# Edits to a minibinder against a UspA domain protein

The starting design was a 77-residue minibinder that lay along an edge strand of its target, a UspA domain protein from Dethiobacter alkaliphilus. All structures and binding outcomes described here were computed, and none came from an assay.

Target sequence: MKILVCVDGSEQSKRALEETVYIAGGYNVEEVSVIHVLNYRPESHGEVAFPANEHLEYYNQLKHKAKSDSQHILSEAVELLESKKLKVTPIFEEGHPATIINKLAEAEGYDIIILGSKGLSGLKKVLFGSVSNAVLQGAQCNVYIVK

Starting binder sequence: GPSVSFNIGGAEITVDDDDLDELVEIDVRGYRLEATPSEDGRSVDIRIIREDEVSILKHPFDDPNFDLSRFLDPILR

Folding the sequences together gives this model.
Amino acid sequence: MKILVCVDGSEQSKRALEETVYIAGGYNVEEVSVIHVLNYRPESHGEVAFPANEHLEYYNQLKHKAKSDSQHILSEAVELLESKKLKVTPIFEEGHPATIINKLAEAEGYDIIILGSKGLSGLKKVLFGSVSNAVLQGAQCNVYIVK
Amino acid sequence: GPSVSFNIGGAEITVDDDDLDELVEIDVRGYRLEATPSEDGRSVDIRIIREDEVSILKHPFDDPNFDLSRFLDPILR
Repeated sequence: MKILVCVDGSEQSKRALEETVYIAGGYNVEEVSVIHVLNYRPESHGEVAFPANEHLEYYNQLKHKAKSDSQHILSEAVELLESKKLKVTPIFEEGHPATIINKLAEAEGYDIIILGSKGLSGLKKVLFGSVSNAVLQGAQCNVYIVK
Repeated sequence: GPSVSFNIGGAEITVDDDDLDELVEIDVRGYRLEATPSEDGRSVDIRIIREDEVSILKHPFDDPNFDLSRFLDPILR
């Protein structure tokens, strides 16, 4: 069994990691891949100021910080899973999360995608976030959405 | 139509596409399963309800040999 677990540093993604440990204990799991997708968009709006030299440098510093924070999220997830004696492959990507996750799962032949119900910006009245809902609708393999 | 099978407490339960026009419910020790067709028309969505917590397992009909027991069997938890 090949597992793809998706993390974003949210409480729900931490629960997804814990659930992955439980699930892996019941199957012959070859490897657990942990993916984090950085969707950094500077207010992604029609309002990108034309760069002055110093504005471009500041933008690049913010993007570098976001990448560093994302790599820390991924590293913590790997440490958690490895502490449970799982064989873990970390995957870091940048772009649209659901598109990347669904494409990767199809291309690499994962048997199941595991992710939390909501990410960091999830609304209280919504049962599932936009990423989890898009993965649920678009994936060709098994999908497990953890509350 | 296609079908999905899963085990709960050593009992095999089968749900086929023709039975998914309604909610299929199973209650065990405060653990409830609700099965409905997925919006993609190729899968079943199994809602796993424990008290107020809801998880979803989407299972494609074209993967009938995927062992769902670890996800769905409350005795294994």

The binder's sixth strand paired with the target through backbone hydrogen bonds from I56 to target I145 and from K58 to target V143. Further along the binder, F66 rested against target M1, I112 and N142, and the helical F71 against target I23, Y27, I112 and Y144. The binder's terminal R77 formed a salt bridge with target E19.

Each variant was made from, and compared with, the best design up to that point, called the parent. Edits always refer to binder residues.

## 1. R42Y+F71Y

Computed against the parent, R42Y+F71Y was strongly negative for binding. The binder's loop residue R42 had hydrogen-bonded to target Q140, and F71 had occupied the largely nonpolar patch around target I23 and I112. An added hydroxyl may have suited that patch poorly, but the variant could not be placed reliably on the target, and neither edit was isolated.

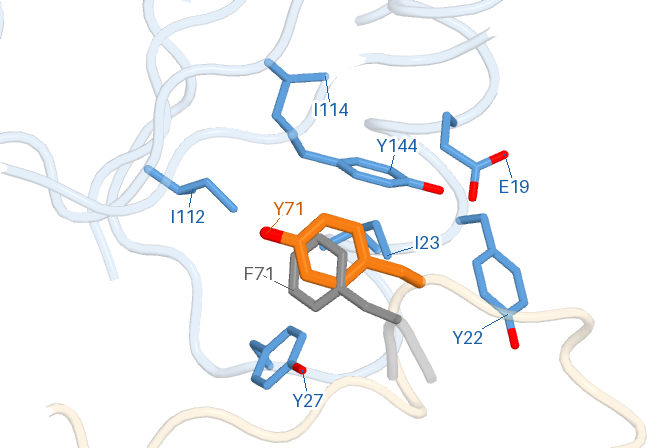
F71Y laid onto the parent's pose near target I23, Y27, I112 and Y144, with the old side chain in gray, the new one in orange and target residues in blue. The close-ups each come from a single predicted structure, whose polar contacts are dashed; the discussion ignores those that don't recur across predictions.

## 2. D67F+F71G

For the D67F+F71G variant, predicted affinity declined sharply. Binder D67, in a loop, had touched target Y27 and hydrogen-bonded to it through its backbone. No dependable model of the new complex emerged. Glycine removes the whole F71 ring and tends to destabilize helices, making it a plausible cause, although D67F may have contributed.

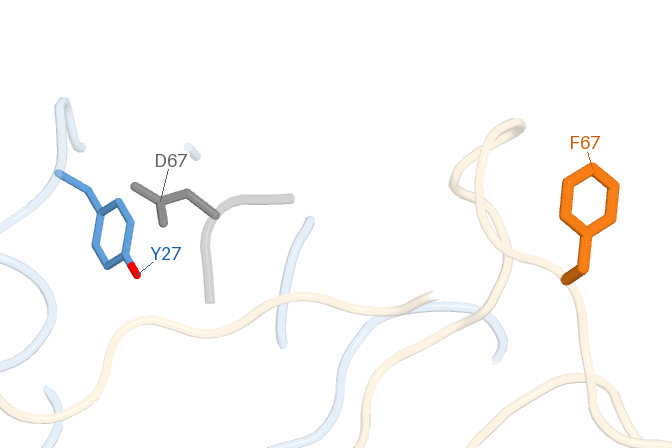
D67F overlaid on the parent's pose beside target Y27.

## 3. D63W+D67L+R77N

The change to D63W+D67L+R77N left the binder's predicted hold neither tighter nor looser. All three positions lay in loops. Binder W63 traded a hydrogen bond with target N142 for contact with target D111 and C141, while L67 stayed against target Y27 without the backbone bond. N77 gave up the arginine's interactions with target E19, Y22 and Y144. Gains and losses may have offset each other, but the polar contacts evidently were not indispensable in this combination. The parent was retained.

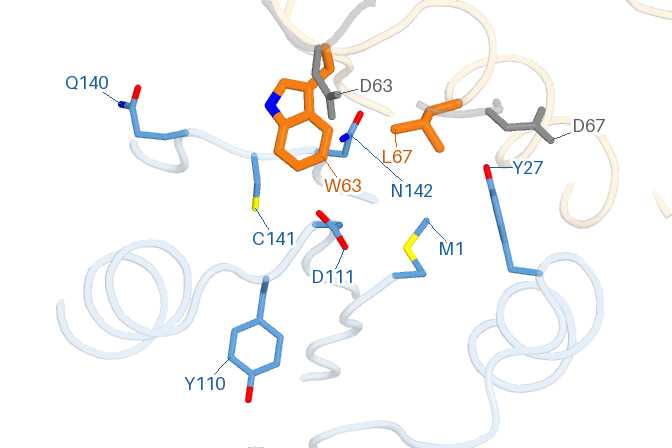
D63W and D67L with target Y27, D111, C141 and N142.

## 4. H59Y

Against the target, H59Y was predicted to perform on par with the parent. The binder's histidine, on the pairing strand, had hydrogen-bonded to target N142, which the tyrosine only grazed. That bond may have been worth little, or new contacts from the binder's helix to target Y22 and I23 may have compensated. The edit was not kept.

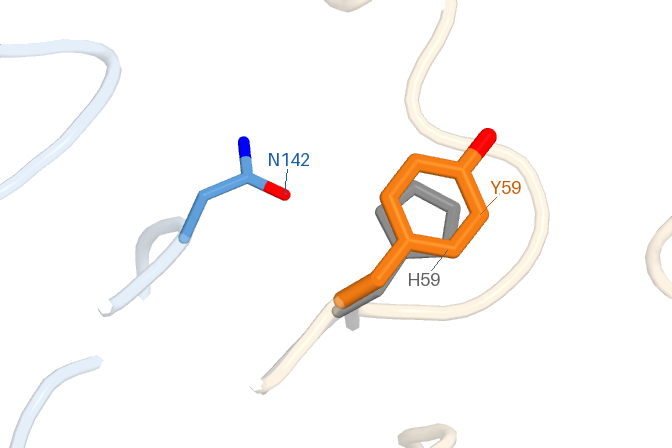
H59Y beside target N142.

## 5. S55P+R77A

For the S55P+R77A variant, modelled binding deteriorated greatly. Binder S55 had lain against target Y144 and hydrogen-bonded to the backbone of target K147, while R77 had supplied the salt bridge to target E19. The new binding mode was uncertain. Because variant 3 had tolerated the loss of that bridge, suspicion fell more on proline, which lacks an amide hydrogen and can distort a strand.

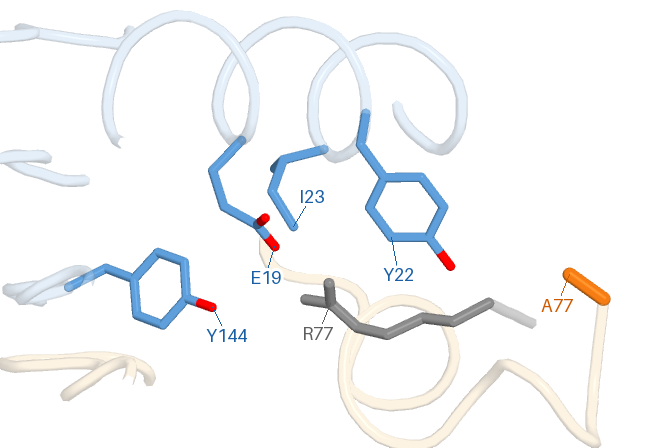
R77A superimposed on the parent's pose near target E19, Y22, I23 and Y144.

## 6. I56S

Introducing I56S gave a large decline in predicted binding. The binder's isoleucine had set its side chain against target F128 and L136 while its backbone paired with target I145. The variant could not be positioned with confidence. Serine can make the same backbone bonds, so the likely problem was a small polar group where the target offered a hydrophobic surface.

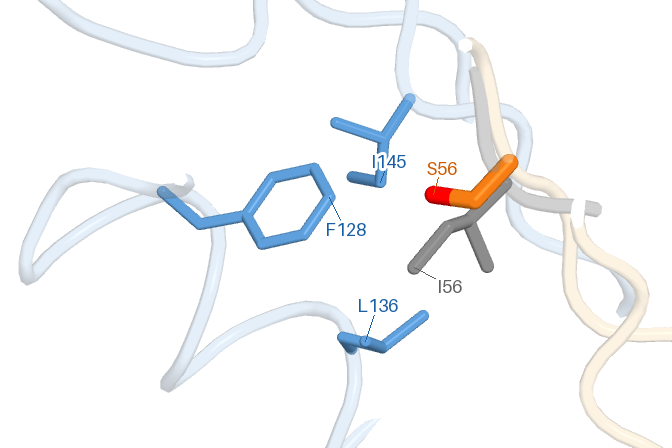
I56S laid onto the parent's pose with target F128, L136 and I145.

## 7. I56L

Computed against the parent, I56L was positive for binding. Leucine preserved both the contact with target F128 and L136 and the backbone bond to target I145. Elsewhere, binder R70 shifted its hydrogen bonding from the backbone of target Y22 to that of G26 and Y27, and binder P74 met target Y22. These contacts did not clearly explain the gain, though leucine's different branching may have fitted better. Together with I56S, the result suggested a need for hydrophobic bulk here. This variant became the parent.

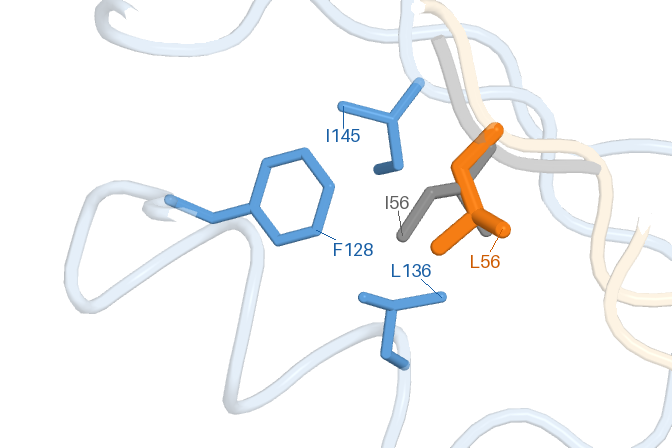
I56L with target F128, L136 and I145.

## 8. V54E

For the V54E variant, predicted affinity fell steeply. Binder V54, on the pairing strand, had only brushed target K147, and no trustworthy arrangement was obtained with glutamate. Glutamate favors strands less than valine does, but so marginal a contact did not explain the size of the loss.

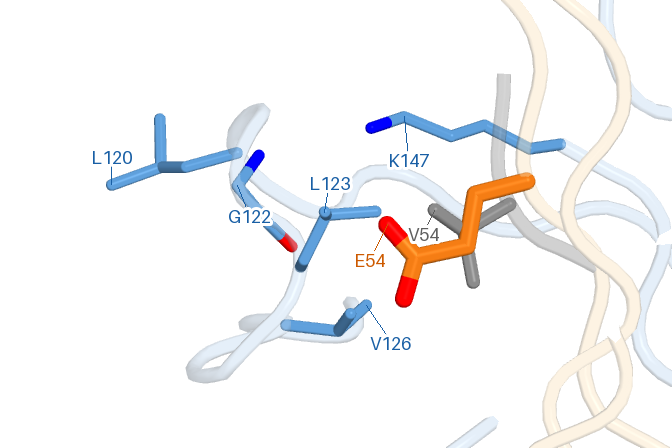
V54E near target L120, L123, V126 and K147.

## 9. D67M+R70W+I75H

The change to D67M+R70W+I75H made the predicted hold much looser. Binder D67 had contacted target Y27, R70 had hydrogen-bonded to the backbone of target G26 and Y27, and I75 had rested against target I23 and Y144. The new complex was too uncertain to interpret. Losing arginine's hydrogen bonds or placing polar histidine against a nonpolar surface could each have been costly, but the edits could not be separated.

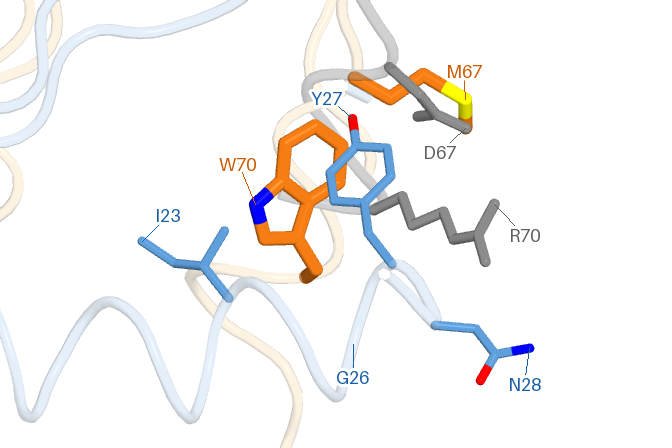
R70W and D67M overlaid on the parent's pose near target I23, G26, Y27 and N28.

## 10. S55I+D63N+F66H

Against the target, S55I+D63N+F66H was predicted to perform far worse than the parent. Binder S55 had sat beside target Y144 and K147, D63 had bonded to target N142, and F66 had covered target M1, I112 and N142. The variant's placement was unreliable. Crowding at position 55 and added polarity at position 66 were both possible causes.

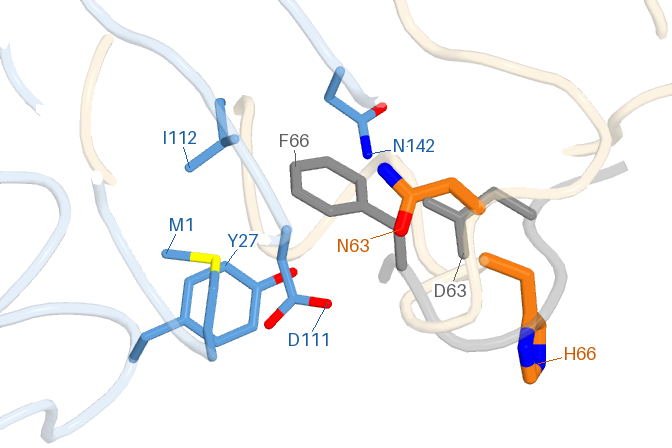
F66H and D63N laid onto the parent's pose near target M1, D111, I112 and N142.

## 11. S55R

For the S55R variant, modelled binding deteriorated substantially. The binder's arginine kept contact with target Y144 and gained a salt bridge to target E19, but lost serine's hydrogen bond to the backbone of target K147. Binder R70 also lost its bonds to the backbone of target G26 and Y27. The long side chain may have shifted the interface at a cost the salt bridge could not repay. A preference for serine would also fit the proline and isoleucine variants, although those carried other edits.

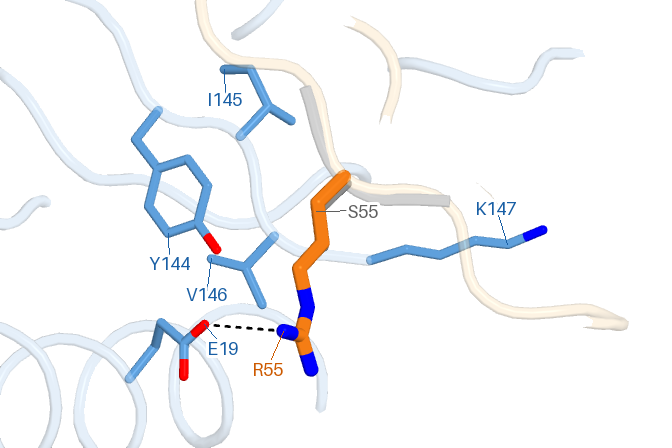
S55R with target E19, Y144 and K147.

## 12. P60E+R77K

Introducing P60E+R77K gave a large drop in predicted binding. Binder P60, on the pairing strand, had lain against target C141 and N142. Glutamate kept the C141 contact and made a backbone hydrogen bond to N142. Binder K77 hydrogen-bonded to target Y22 but lost the bridge to target E19, which binder R50 took up. In addition, binder D63 came close to the like-charged target D111, and binder F71 left target Y27. Repulsion and disturbed packing may both have mattered, but neither could be assigned to one edit.

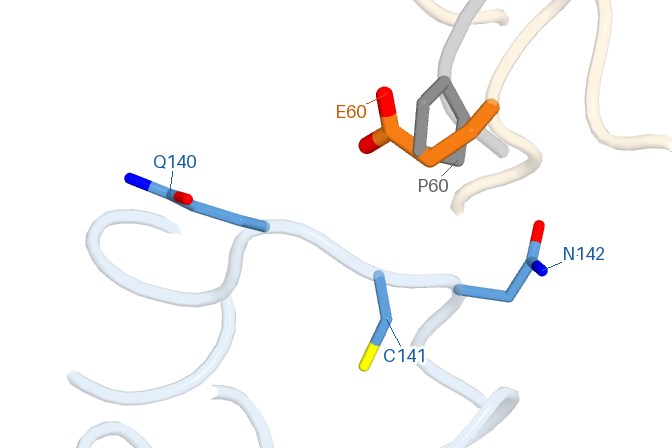
P60E with target Q140, C141 and N142.

## 13. V54E+P74I

Computed against the parent, V54E+P74I was positive for binding. Binder E54 made only glancing contact with target K147, as valine had. In the binder's helix, I74 kept proline's contacts with target Y22 and G26 and also reached target Y27. Binder F71 gained a backbone hydrogen bond to that tyrosine, while binder D67 disengaged from it.

V54E alone had fared badly on the same parent, so the difference pointed to P74I, at least alongside E54. Isoleucine may have helped by adding nonpolar surface and restoring a backbone amide hydrogen to the helix. Both edits were carried forward.

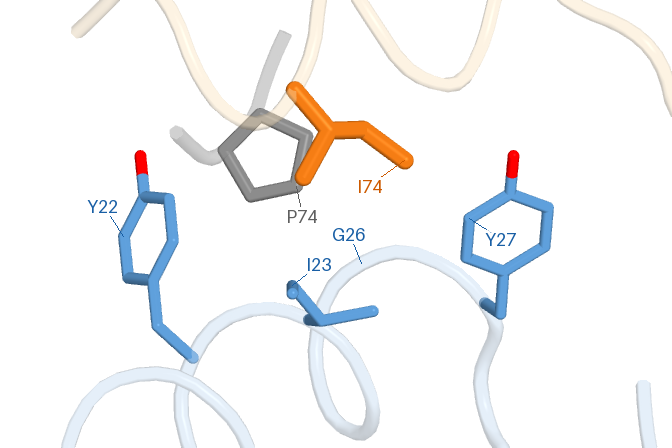
P74I with target Y22, I23, G26 and Y27.

## 14. D17S+R47Y+I75V

For the D17S+R47Y+I75V variant, predicted affinity improved. Binder position 17, in a loop, stayed clear of the target. On the binder's fifth strand, R47 had made no lasting contact, whereas Y47 lay against target G122 and hydrogen-bonded to its backbone. V75 preserved isoleucine's contacts with target I23 and Y144. Glycine leaves its backbone accessible to a flat ring, making Y47 a plausible contributor, though no variant isolated it. All three edits entered the parent.

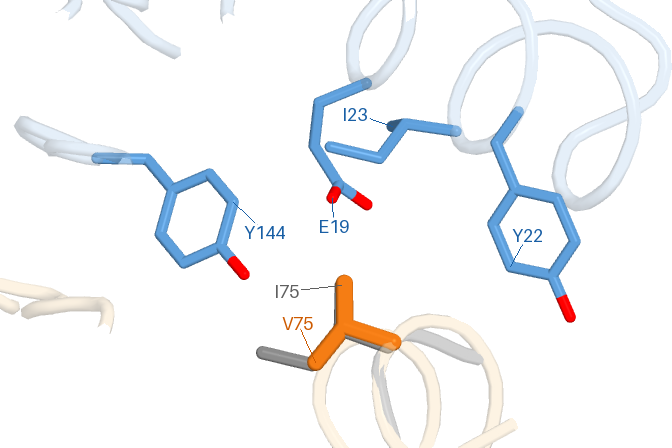
I75V with target E19, Y22, I23 and Y144.

## 15. F71Q+R77K

The change to F71Q+R77K loosened the predicted hold considerably. Binder Q71 touched and hydrogen-bonded to target Y27 but lost phenylalanine's contacts with target I23, I112 and Y144. Binder K77 retained the salt bridge to target E19 and the contact with target Y22. Emptying the hydrophobic patch therefore seemed the likelier cause, consistent with the tyrosine and glycine variants, although position 71 was never edited alone.

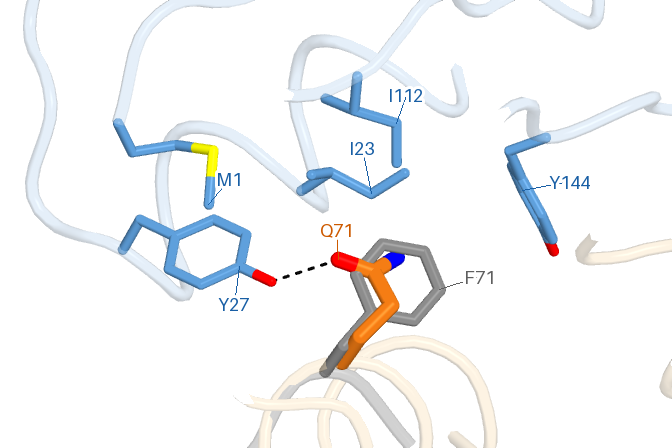
F71Q with target I23, Y27, I112 and Y144.

## 16. E54S+F66D

Against the target, E54S+F66D was predicted to perform far worse than the parent. In this parent, binder E54 lay against target L120 and K147. Serine lost that packing but kept the backbone bond to K147. Binder D66 abandoned phenylalanine's contacts with target M1, I112 and N142, and the hydrogen bond from binder D63 to N142 also disappeared. Aspartate probably suited this partly hydrophobic site poorly, though the shorter side chain at position 54 may have shared the cost.

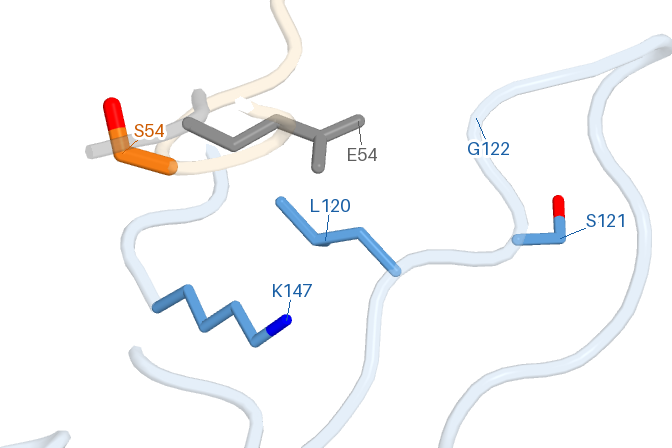
E54S near target L120, S121, G122 and K147.

## Final design and target preferences

The best design overall was variant 14, which carried D17S+R47Y+V54E+I56L+P74I+I75V. It was predicted to bind far better than the starting design, with a confidently modelled interface that also brought binder L23 and T36 against target L123.

Final binder sequence: GPSVSFNIGGAEITVDSDDLDELVEIDVRGYRLEATPSEDGRSVDIYIIREDEESLLKHPFDDPNFDLSRFLDIVLR

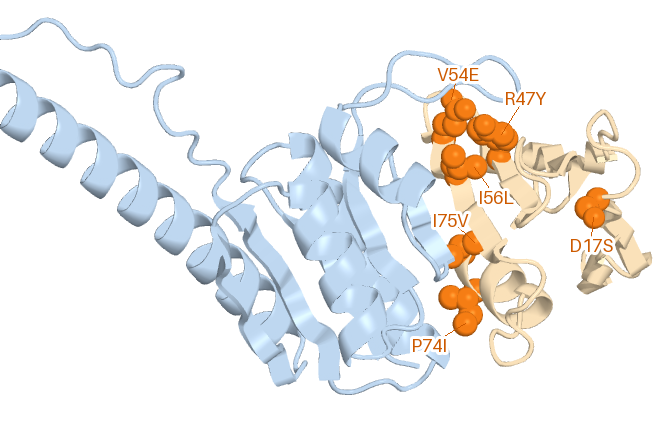
The whole final complex, with the target in pale blue, the binder in pale orange and side chains that differ from the start as orange spheres.

The predictions favored a binder strand paired with target V143, I145 and K147. Binder position 56 needed a hydrophobic side chain facing target L136, with leucine preferred to isoleucine, and position 55 did best as the small serine. Beside the strand, the favored designs kept phenylalanine at binder positions 66 and 71 over the surface around target I112. Aliphatic residues at binder positions 74 and 75 suited the patch formed by target Y22, I23, Y27 and Y144. Tyrosine at binder position 47 was a possible asset, whereas the merit of glutamate at 54 depended on context. The side-chain polar contacts of binder positions 59, 63 and 77 appeared more negotiable.

The predictions weighed against serine at binder position 56 and arginine at 55. Less certainly, since these came with other edits, they disfavored polar replacements at 66 or 71, glycine at 71, proline at 55 and glutamate at 60. A new salt bridge or hydrogen bond was not by itself a sign of better predicted binding.